# Changing a nanobody against a DUF6968 domain-containing protein from Dyella

Target sequence: MIPMNPDQIDVVIARRTFQVKGGREAELIIGAPQPFTDGDYFRPFQVTGLGDARVYYAGGVDAYQALILALKKITIHLLTLPEVVNGEVQWLDGSEPNLGLLASP

Starting nanobody, numbered sequentially along the chain: EVQLVESGGGLVQPGGSLRLSCAASGRTSSISYMGWFRQAPGQEREFVALIDVSDGFTDYSDSAKGRFTISRDNAKNTVYLQMNSLKPEDTGVYFCAAHVLTYRLNYYWGQGTQVTVSS

Backbone model:
Amino acid sequence: MIPMNPDQIDVVIARRTFQVKGGREAELIIGAPQPFTDGDYFRPFQVTGLGDARVYYAGGVDAYQALILALKKITIHLLTLPEVVNGEVQWLDGSEPNLGLLASP
Amino acid sequence: EVQLVESGGGLVQPGGSLRLSCAASGRTSSISYMGWFRQAPGQEREFVALIDVSDGFTDYSDSAKGRFTISRDNAKNTVYLQMNSLKPEDTGVYFCAAHVLTYRLNYYWGQGTQVTVSS
Repeated sequence: MIPMNPDQIDVVIARRTFQVKGGREAELIIGAPQPFTDGDYFRPFQVTGLGDARVYYAGGVDAYQALILALKKITIHLLTLPEVVNGEVQWLDGSEPNLGLLASP
Repeated sequence: EVQLVESGGGLVQPGGSLRLSCAASGRTSSISYMGWFRQAPGQEREFVALIDVSDGFTDYSDSAKGRFTISRDNAKNTVYLQMNSLKPEDTGVYFCAAHVLTYRLNYYWGQGTQVTVSS
């Protein structure tokens, strides 16, 4: 039996793995955009291994805007996780600023 | 370095409003995000709101959505938190935060301003 699970993303289009203190790992998962009935789109994303692992969404008037807004929301979501605030999470052994996420100068 | 100075905290009744301010100074050109975290006694510091200083994109914790609004004065490196419909569970020390682009995630913190919501 494979019940529908609202805490999982069915169609994954991108992943990124982070190193977490203590030899743990976390994963950002970005899903395919899904249209709303009113013509808007939403793009699901999820972080496993940190936080609550829930699926979050960003909406937009088309799939492109939903992607851009999802990337912005993902950045804030990750930066505000306690392990990230405490400096316990790295990407590429810490060689990339902001975990390789979008940042504004 | 970056210095943050908060103001605007105080005592307010449930349902009331407060507006917090945070002015950034020093090497502010590297700041990517500014915003607010809060901490109640005996609890961990928790996210409230952040704003992207370049384009104004905002996000909020679940507890803040619909009640709090973060905004920024682009010319002065100052952010504001308008807090409406305050509840006793909003009580705590509110810290201004600035995130600076580096090889490691760096937050700079203000000294905090007390917000107390009680009858």

All structures and changes in binding described here are computed predictions, not laboratory measurements.

## Variant 1: p.His99Tyr

This change in the binder's CDR3 is predicted to strengthen binding. The starting design cannot be placed reliably on the target, so His99 has no contacts to compare. Tyr99 lies against the target's helical Leu79 and hydrogen-bonds to its backbone, probably helped by a long ring that offers both nonpolar surface and a hydroxyl. The variant becomes the best design so far.

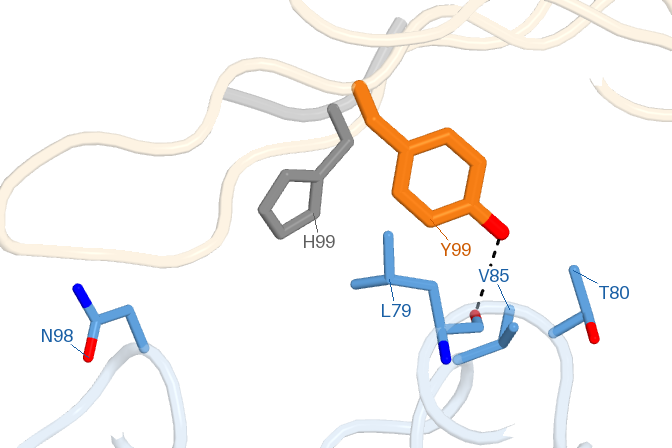
The p.His99Tyr change near target Leu79, Thr80, Val85 and Asn98, with the old side chain gray, the new one orange and target residues blue. Throughout, dashed lines are the polar contacts of just the one model drawn; the text counts only contacts that most of the models share.

## Variant 2: p.Asp55Trp

Tryptophan at this CDR2 position is predicted to weaken binding sharply. The binder's Asp55 forms a salt bridge with target Lys72, whereas the variant has no dependable pose. A bulky, neutral ring cannot replace the charge pair, which may explain the loss. Asp55 stays.

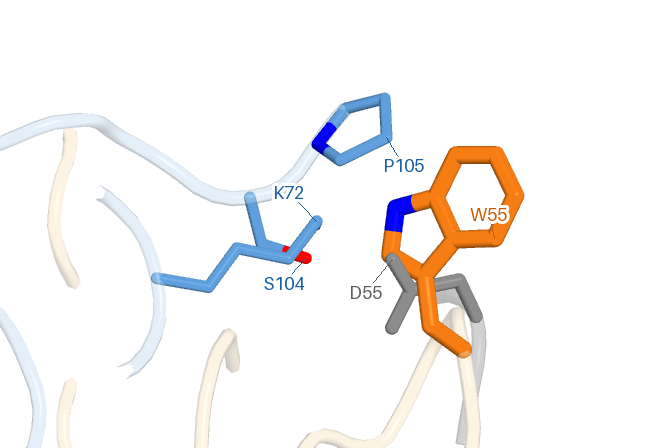
The p.Asp55Trp change with target Lys72, Ser104 and Pro105.

## Variant 3: p.Ser32Tyr and p.Arg104Phe

Together these changes are predicted to weaken binding greatly. Beforehand, the binder's Ser32 in CDR1 only grazes target Ser104, and its Arg104 in CDR3 grazes target Pro97. With both aromatic residues present, the placement becomes uncertain. The rings may be hard to accommodate beside this target loop, but neither can be blamed individually. Both are discarded.

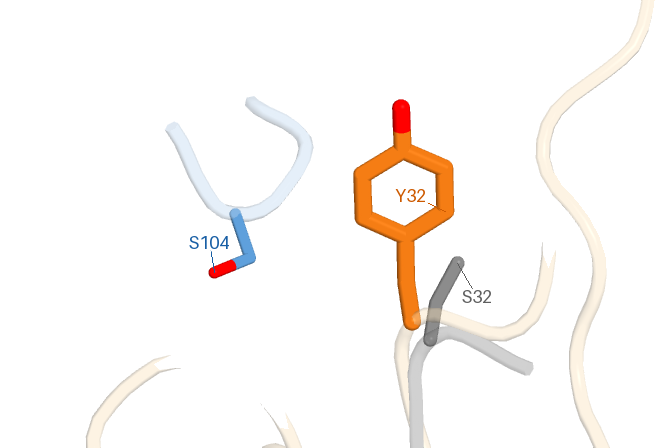
The p.Ser32Tyr change beside target Ser104.

## Variant 4: p.Asp52Asn and p.Tyr103Gly

The pair is predicted to strengthen binding. In CDR2, Asp52 has no consistent target contact, and Asn52 just reaches target Ser104. In CDR3, Tyr103 brushes target Pro97 and Asn98, while Gly103 brushes only Pro97.

The larger differences lie around target Leu79. The binder's Tyr107 gains a hydrogen bond to its backbone as Tyr99 loses one, and binder Leu101 and Leu105 stop resting against it. Glycine's flexibility may let CDR3 settle differently, although the gain cannot be assigned to either change. Both are carried forward.

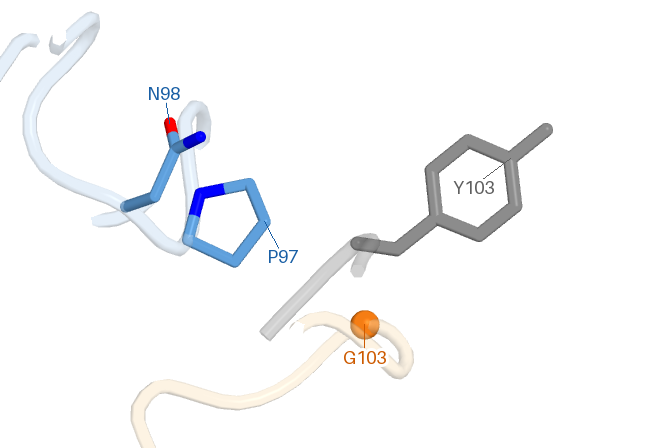
The p.Tyr103Gly change with target Pro97 and Asn98.

## Variant 5: p.Tyr99Ile

Isoleucine here is predicted to strengthen binding further. The binder's Tyr99, now without its hydrogen bond, rests against target Leu79, and Ile99 does the same. Binder Leu101 regains Leu79 and trades packing against target Asn98 for a hydrogen bond from its own backbone to that residue. Binder Ser32 also bonds to the backbone of target Ala103.

A compact hydrophobic side chain seems to cover Leu79 while leaving its neighbors room to fit. Ile99 joins Asn52 and Gly103 in the best design so far.

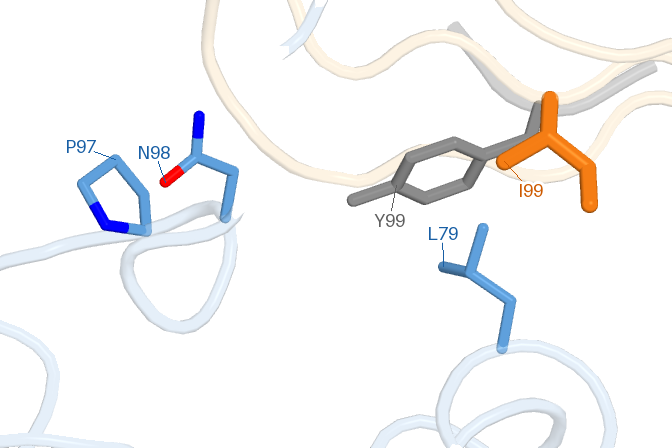
The p.Tyr99Ile change with target Leu79, Pro97 and Asn98.

## Variant 6: p.Tyr33Phe and p.Tyr107Leu

This combination is predicted to weaken binding. In CDR1, Phe33 preserves Tyr33's contacts with target Thr75, Ile76 and Leu79 and adds Ala103. In CDR3, Leu107 still meets target Val85 but lacks the hydroxyl that bonds to the Leu79 backbone.

Binder Asn52 replaces Ser32 in bonding to target Ala103, and binder Leu105 loses its backbone bond with target Pro97 and its contact with target Leu99. The missing Tyr107 hydroxyl is a plausible cause, though the pair does not isolate it. Both tyrosines stay.

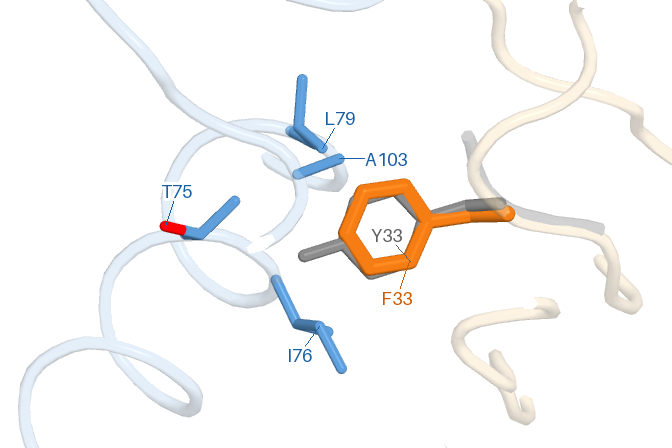
The p.Tyr33Phe change with target Thr75, Ile76, Leu79 and Ala103.

## Variant 7: p.Ile99Arg and p.Tyr107Val

These CDR3 changes are predicted to weaken binding severely. The binder's Ile99 and Tyr107 both engage target Leu79, with Tyr107 also covering Val85, and replacing them leaves no trustworthy pose. Arginine brings a charge toward a nonpolar patch, while valine is short and has no hydroxyl. Either could be responsible, and neither is kept.

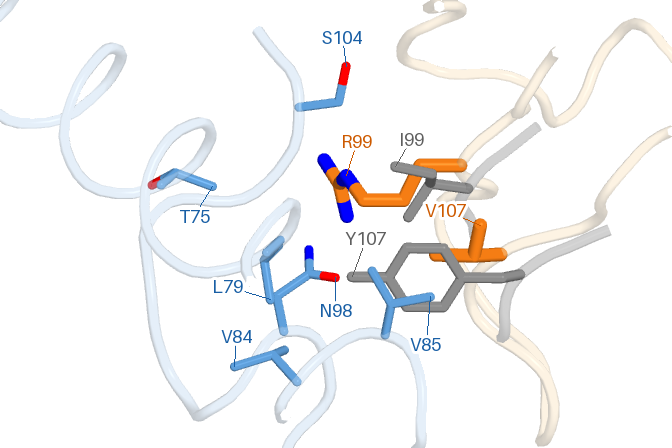
The p.Ile99Arg and p.Tyr107Val changes with target Thr75, Leu79, Val84, Val85, Asn98 and Ser104.

## Variant 8: p.Tyr107Ile

On its own, this change is predicted to weaken binding substantially. The binder's Ile107 keeps contact with target Val85 but gives up the hydrogen bond to the Leu79 backbone, and binder Leu105 loses target Leu99. This isolates position 107 and suggests that hydrophobic contact alone cannot replace tyrosine's reach and hydroxyl. The contacts do not explain why the drop exceeds that of the pair containing Leu107. Tyr107 is retained.

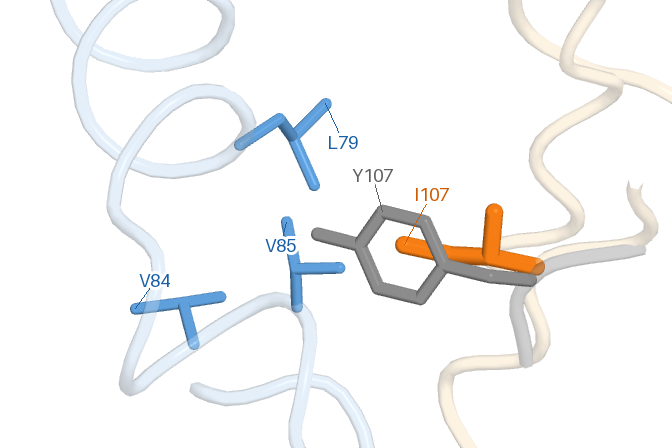
The p.Tyr107Ile change with target Leu79, Val84 and Val85.

## Variant 9: p.Leu101Ala

Shortening this CDR3 side chain is predicted to leave binding about the same. The binder's Leu101 touches the target's Leu79, Leu101 and Ala103. Alanine gives these up but lies against target Asn98 and keeps a backbone hydrogen bond with it.

The binder also loses Ser32's bond to target Ala103, Tyr33's contact with Thr75 and Arg104's contact with Pro97. Apparently these contacts contribute little or are offset. With no clear gain, the change is not adopted.

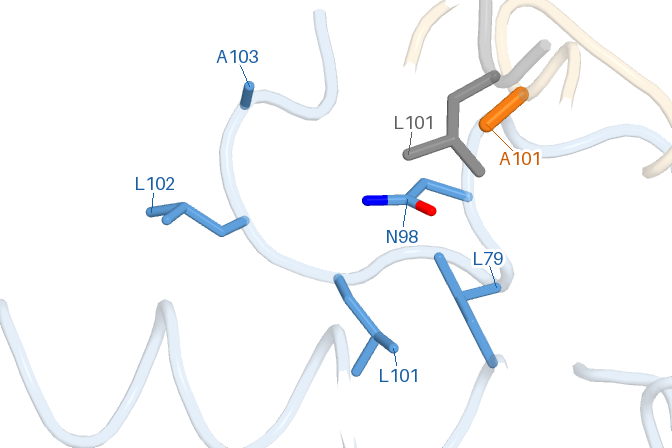
The p.Leu101Ala change with target Leu79, Asn98, Leu101, Leu102 and Ala103.

## Variant 10: p.Thr102Leu

Predicted binding is essentially unchanged. The binder's Thr102 in CDR3 only skims target Ala103, while leucine sits against it more fully. Extra nonpolar contact with so small a loop residue seems to be worth little, and Thr102 stays.

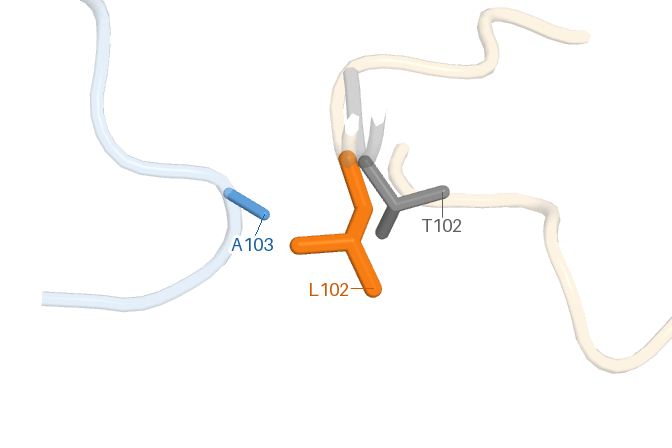
The p.Thr102Leu change beside target Ala103.

## Variant 11: p.Asp59Trp

This CDR2 change is predicted to weaken binding. The binder's Asp59 forms a salt bridge with target Lys73 and touches Ile76. Tryptophan spreads across target Tyr56, Lys73, Ile76 and His77 but cannot pair with the lysine's charge.

Binder Lys65 also ends up near the like-charged target Arg54, while binder Ser32 loses its bond to Ala103 and Phe37 loses Thr80. The broader contact probably fails to compensate for the poorer electrostatics. Asp59 remains.

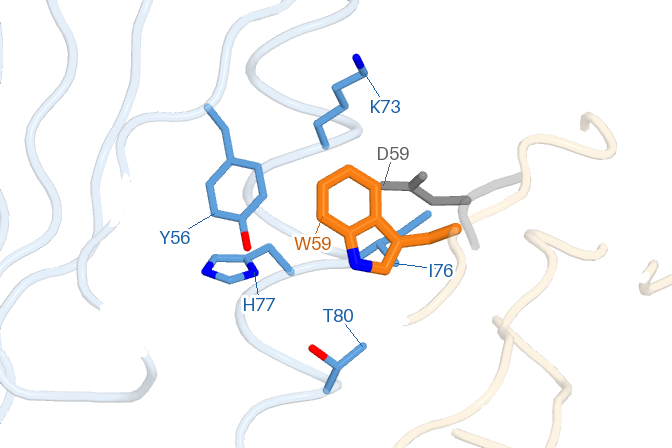
The p.Asp59Trp change with target Tyr56, Lys73, Ile76, His77 and Thr80.

## Variant 12: p.Thr102Ser

Serine is predicted to make little difference to binding. Like threonine at binder position 102, it makes only glancing contact with target Ala103, although binder Ser32 loses its bond there. Since smaller and larger side chains fare alike, this position appears peripheral. The best design so far keeps Thr102.

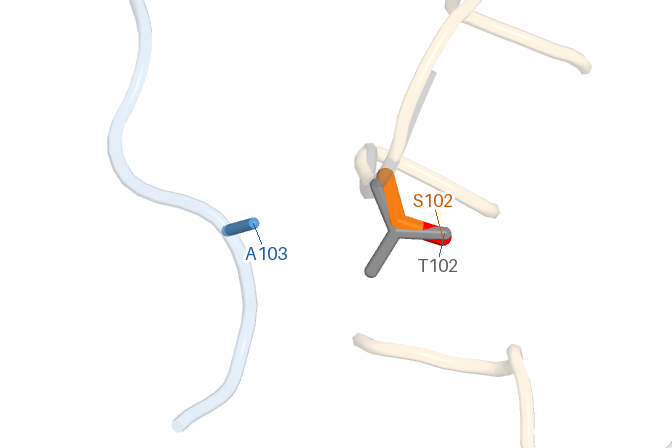
The p.Thr102Ser change beside target Ala103.

## Variant 13: p.Met34Arg

No appreciable change in binding is predicted. Neither methionine nor arginine at this CDR1 position contacts the target consistently, and binder Phe47 gains contact with target Ile76 without evident benefit. This position usually faces a nanobody's core, so a neutral result does not show that the fold would tolerate a charge. Met34 is kept.

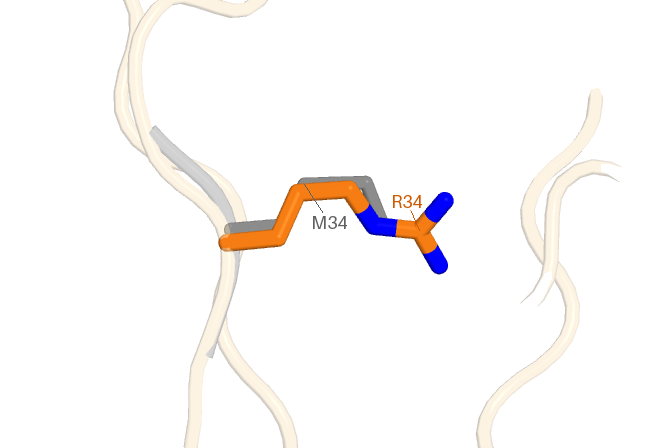
The p.Met34Arg change, with no target residue near enough to draw.

## Variant 14: p.Tyr33Lys and p.Tyr107Arg

The two changes are predicted to weaken binding markedly. The binder's Tyr33 covers target Thr75, Ile76 and Leu79, and Tyr107 engages Leu79 and Val85. The variant cannot be positioned with confidence. Flexible, positive side chains are probably poor substitutes for rings on this largely nonpolar surface near target Lys72, though their separate effects are unknown. Both changes are dropped.

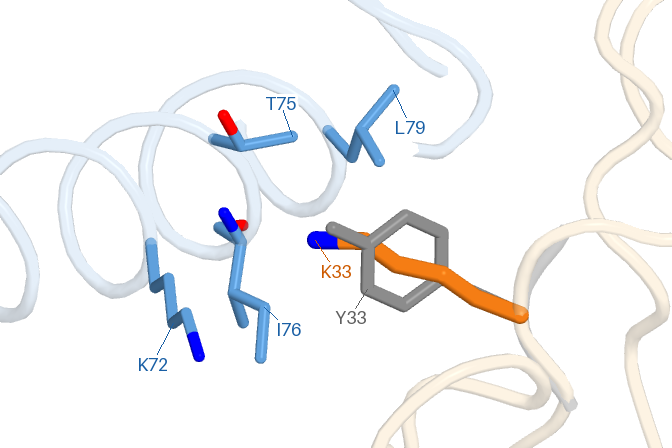
The p.Tyr33Lys change, with the variant laid onto the earlier design's pose, near target Lys72, Thr75, Ile76 and Leu79.

## Variant 15: p.Leu105Val

With valine at this CDR3 position, predicted binding holds roughly steady. The binder's Leu105 lies against target Leu79, Asn98 and Leu99 and shares a backbone hydrogen bond with Pro97. Valine retains only the Asn98 contact, and binder Leu101 loses target Leu101.

Meanwhile, binder Gly103 gains a backbone bond with target Asn98, Phe47 meets Ile76, and Asp59 lies against Lys73. These gains may balance the losses. Leu105 stays.

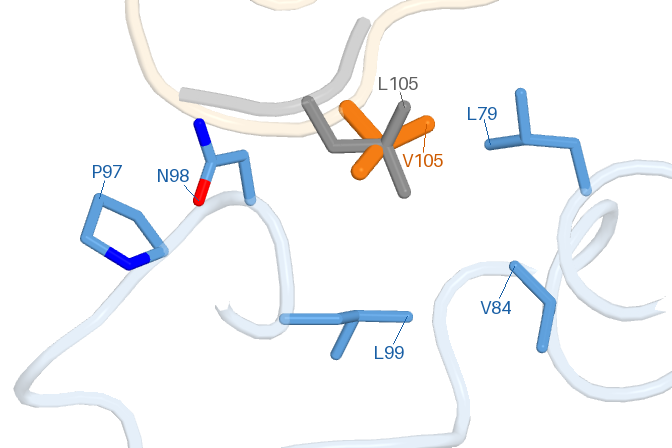
The p.Leu105Val change with target Leu79, Val84, Pro97, Asn98 and Leu99.

## Variant 16: p.Leu101Asp

Aspartate is predicted neither to strengthen nor to weaken binding noticeably. It exchanges the binder leucine's nonpolar contacts for a side-chain hydrogen bond to target Asn98 and contact with Asn98 and Leu102. Binder Ser32 and Leu105 lose their bonds to target Ala103 and Pro97, respectively.

Leucine, alanine and aspartate all maintain some hydrogen bond with Asn98, which may explain this position's tolerance. The change is not carried forward.

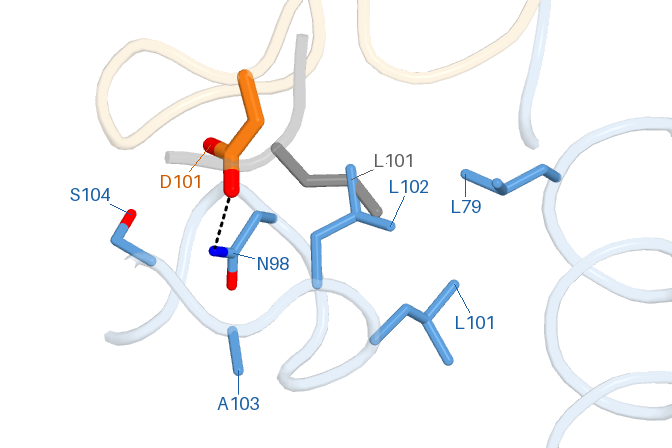
The p.Leu101Asp change with target Leu79, Asn98, Leu101, Leu102, Ala103 and Ser104.

## Variant 17: p.Ile99Phe and p.Gly103Arg

Enlarging both CDR3 residues is predicted to weaken binding greatly. The binder's Phe99 still rests on target Leu79, and Arg103, like glycine, only brushes target Pro97 and Asn98. The backbone bond to Asn98 passes from binder Leu101 to Thr102, while binder Ser32 loses its bond to Ala103 and Phe37 loses Val85.

These modest shifts do not explain so large a drop. The pair undoes the compactness of Ile99 and the flexibility of Gly103, but either could matter. Neither change is kept.

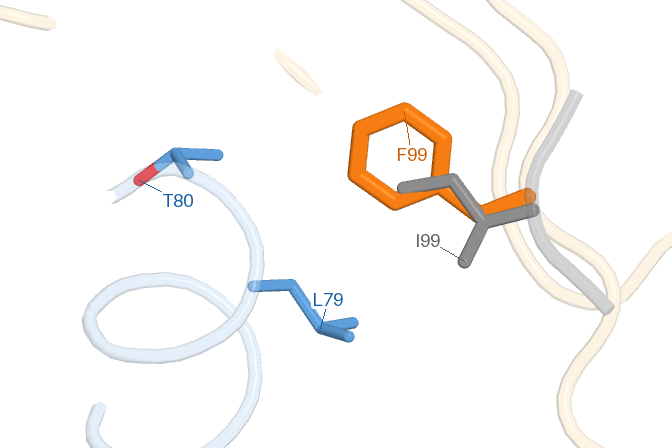
The p.Ile99Phe change with target Leu79 and Thr80.

## Variant 18: p.Tyr33Asp

This CDR1 change is predicted to weaken binding. Of Tyr33's target partners, Thr75, Ile76 and Leu79, aspartate keeps only Ile76, and the pose shifts. The binder loses Asp55's salt bridge with Lys72, Leu50's contact with Ile76 and Ser32's bond to Ala103.

Binder Glu44 gains a hydrogen bond to target Asn86 but approaches target Glu88, while binder Asp62 nears target Asp52, pairing like charges in both places. The ring at position 33 seems to help seat the binder on the helix, and Tyr33 remains.

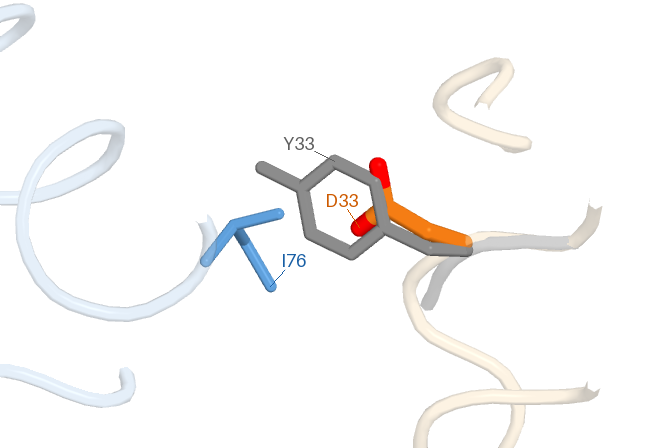
The p.Tyr33Asp change beside target Ile76, with the old binder laid onto the new pose.

## Variant 19: p.Thr102Leu and p.Tyr107Lys

Combined, these changes are predicted to weaken binding. The binder's Leu102 lacks even threonine's light touch on target Ala103. Lys107 still meets target Val85 but does not bond to the Leu79 backbone. Binder Ser32 also loses its bond to Ala103, and Leu105 loses target Leu99.

Because p.Thr102Leu alone is about neutral, replacing Tyr107 is the likelier cause. The variant is set aside.

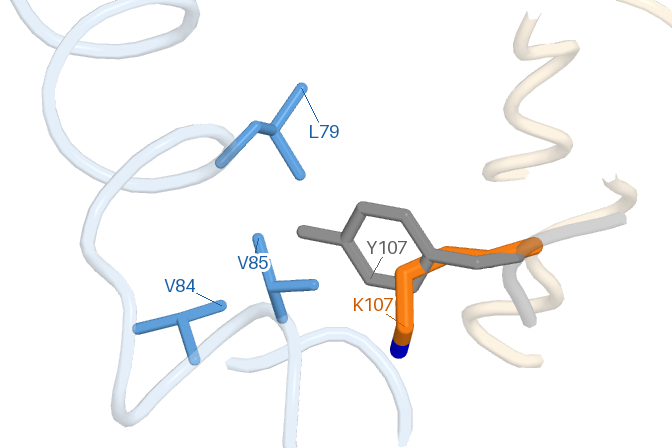
The p.Tyr107Lys change with target Leu79, Val84 and Val85.

## The final design

The best design overall is variant 5, carrying p.Asp52Asn, p.His99Ile and p.Tyr103Gly relative to the start. It is predicted to bind far more strongly than the starting nanobody, and its interface is modelled with confidence.

Final sequence: EVQLVESGGGLVQPGGSLRLSCAASGRTSSISYMGWFRQAPGQEREFVALINVSDGFTDYSDSAKGRFTISRDNAKNTVYLQMNSLKPEDTGVYFCAAIVLTGRLNYYWGQGTQVTVSS

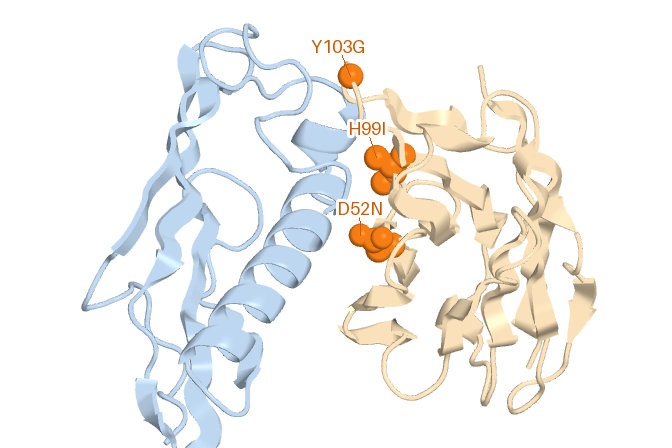
The whole final complex, with the target pale blue, the binder pale orange and side chains that differ from the start shown as orange spheres.

## What this target wants from a binder

The predictions favor nonpolar coverage of the target's helical surface at Thr75, Ile76, Leu79, Thr80 and Val85. On the binder, this means an aromatic ring at position 33, a compact hydrophobic residue such as isoleucine at 99, and tyrosine at 107, whose hydroxyl reaches the Leu79 backbone. Binder Phe37, Phe47, Leu50, Phe57 and Trp109 extend the coverage, although their importance is untested.

Beside this patch, the predictions favor acidic side chains: binder Asp55 opposite target Lys72 and Asp59 opposite Lys73. Binder Asp62 makes a further, untested salt bridge with target Arg54. Asn52 and Gly103 are favored as a pair.

The target loop from Pro97 to Ser104 appears less demanding, since the single changes tried at binder positions 101, 102 and 105 have little predicted effect. The predictions argue against replacing Tyr107, trading the aspartates at 55 or 59 for bulk, putting a charge at 33, or enlarging 32 and 104 together or 99 and 103 together.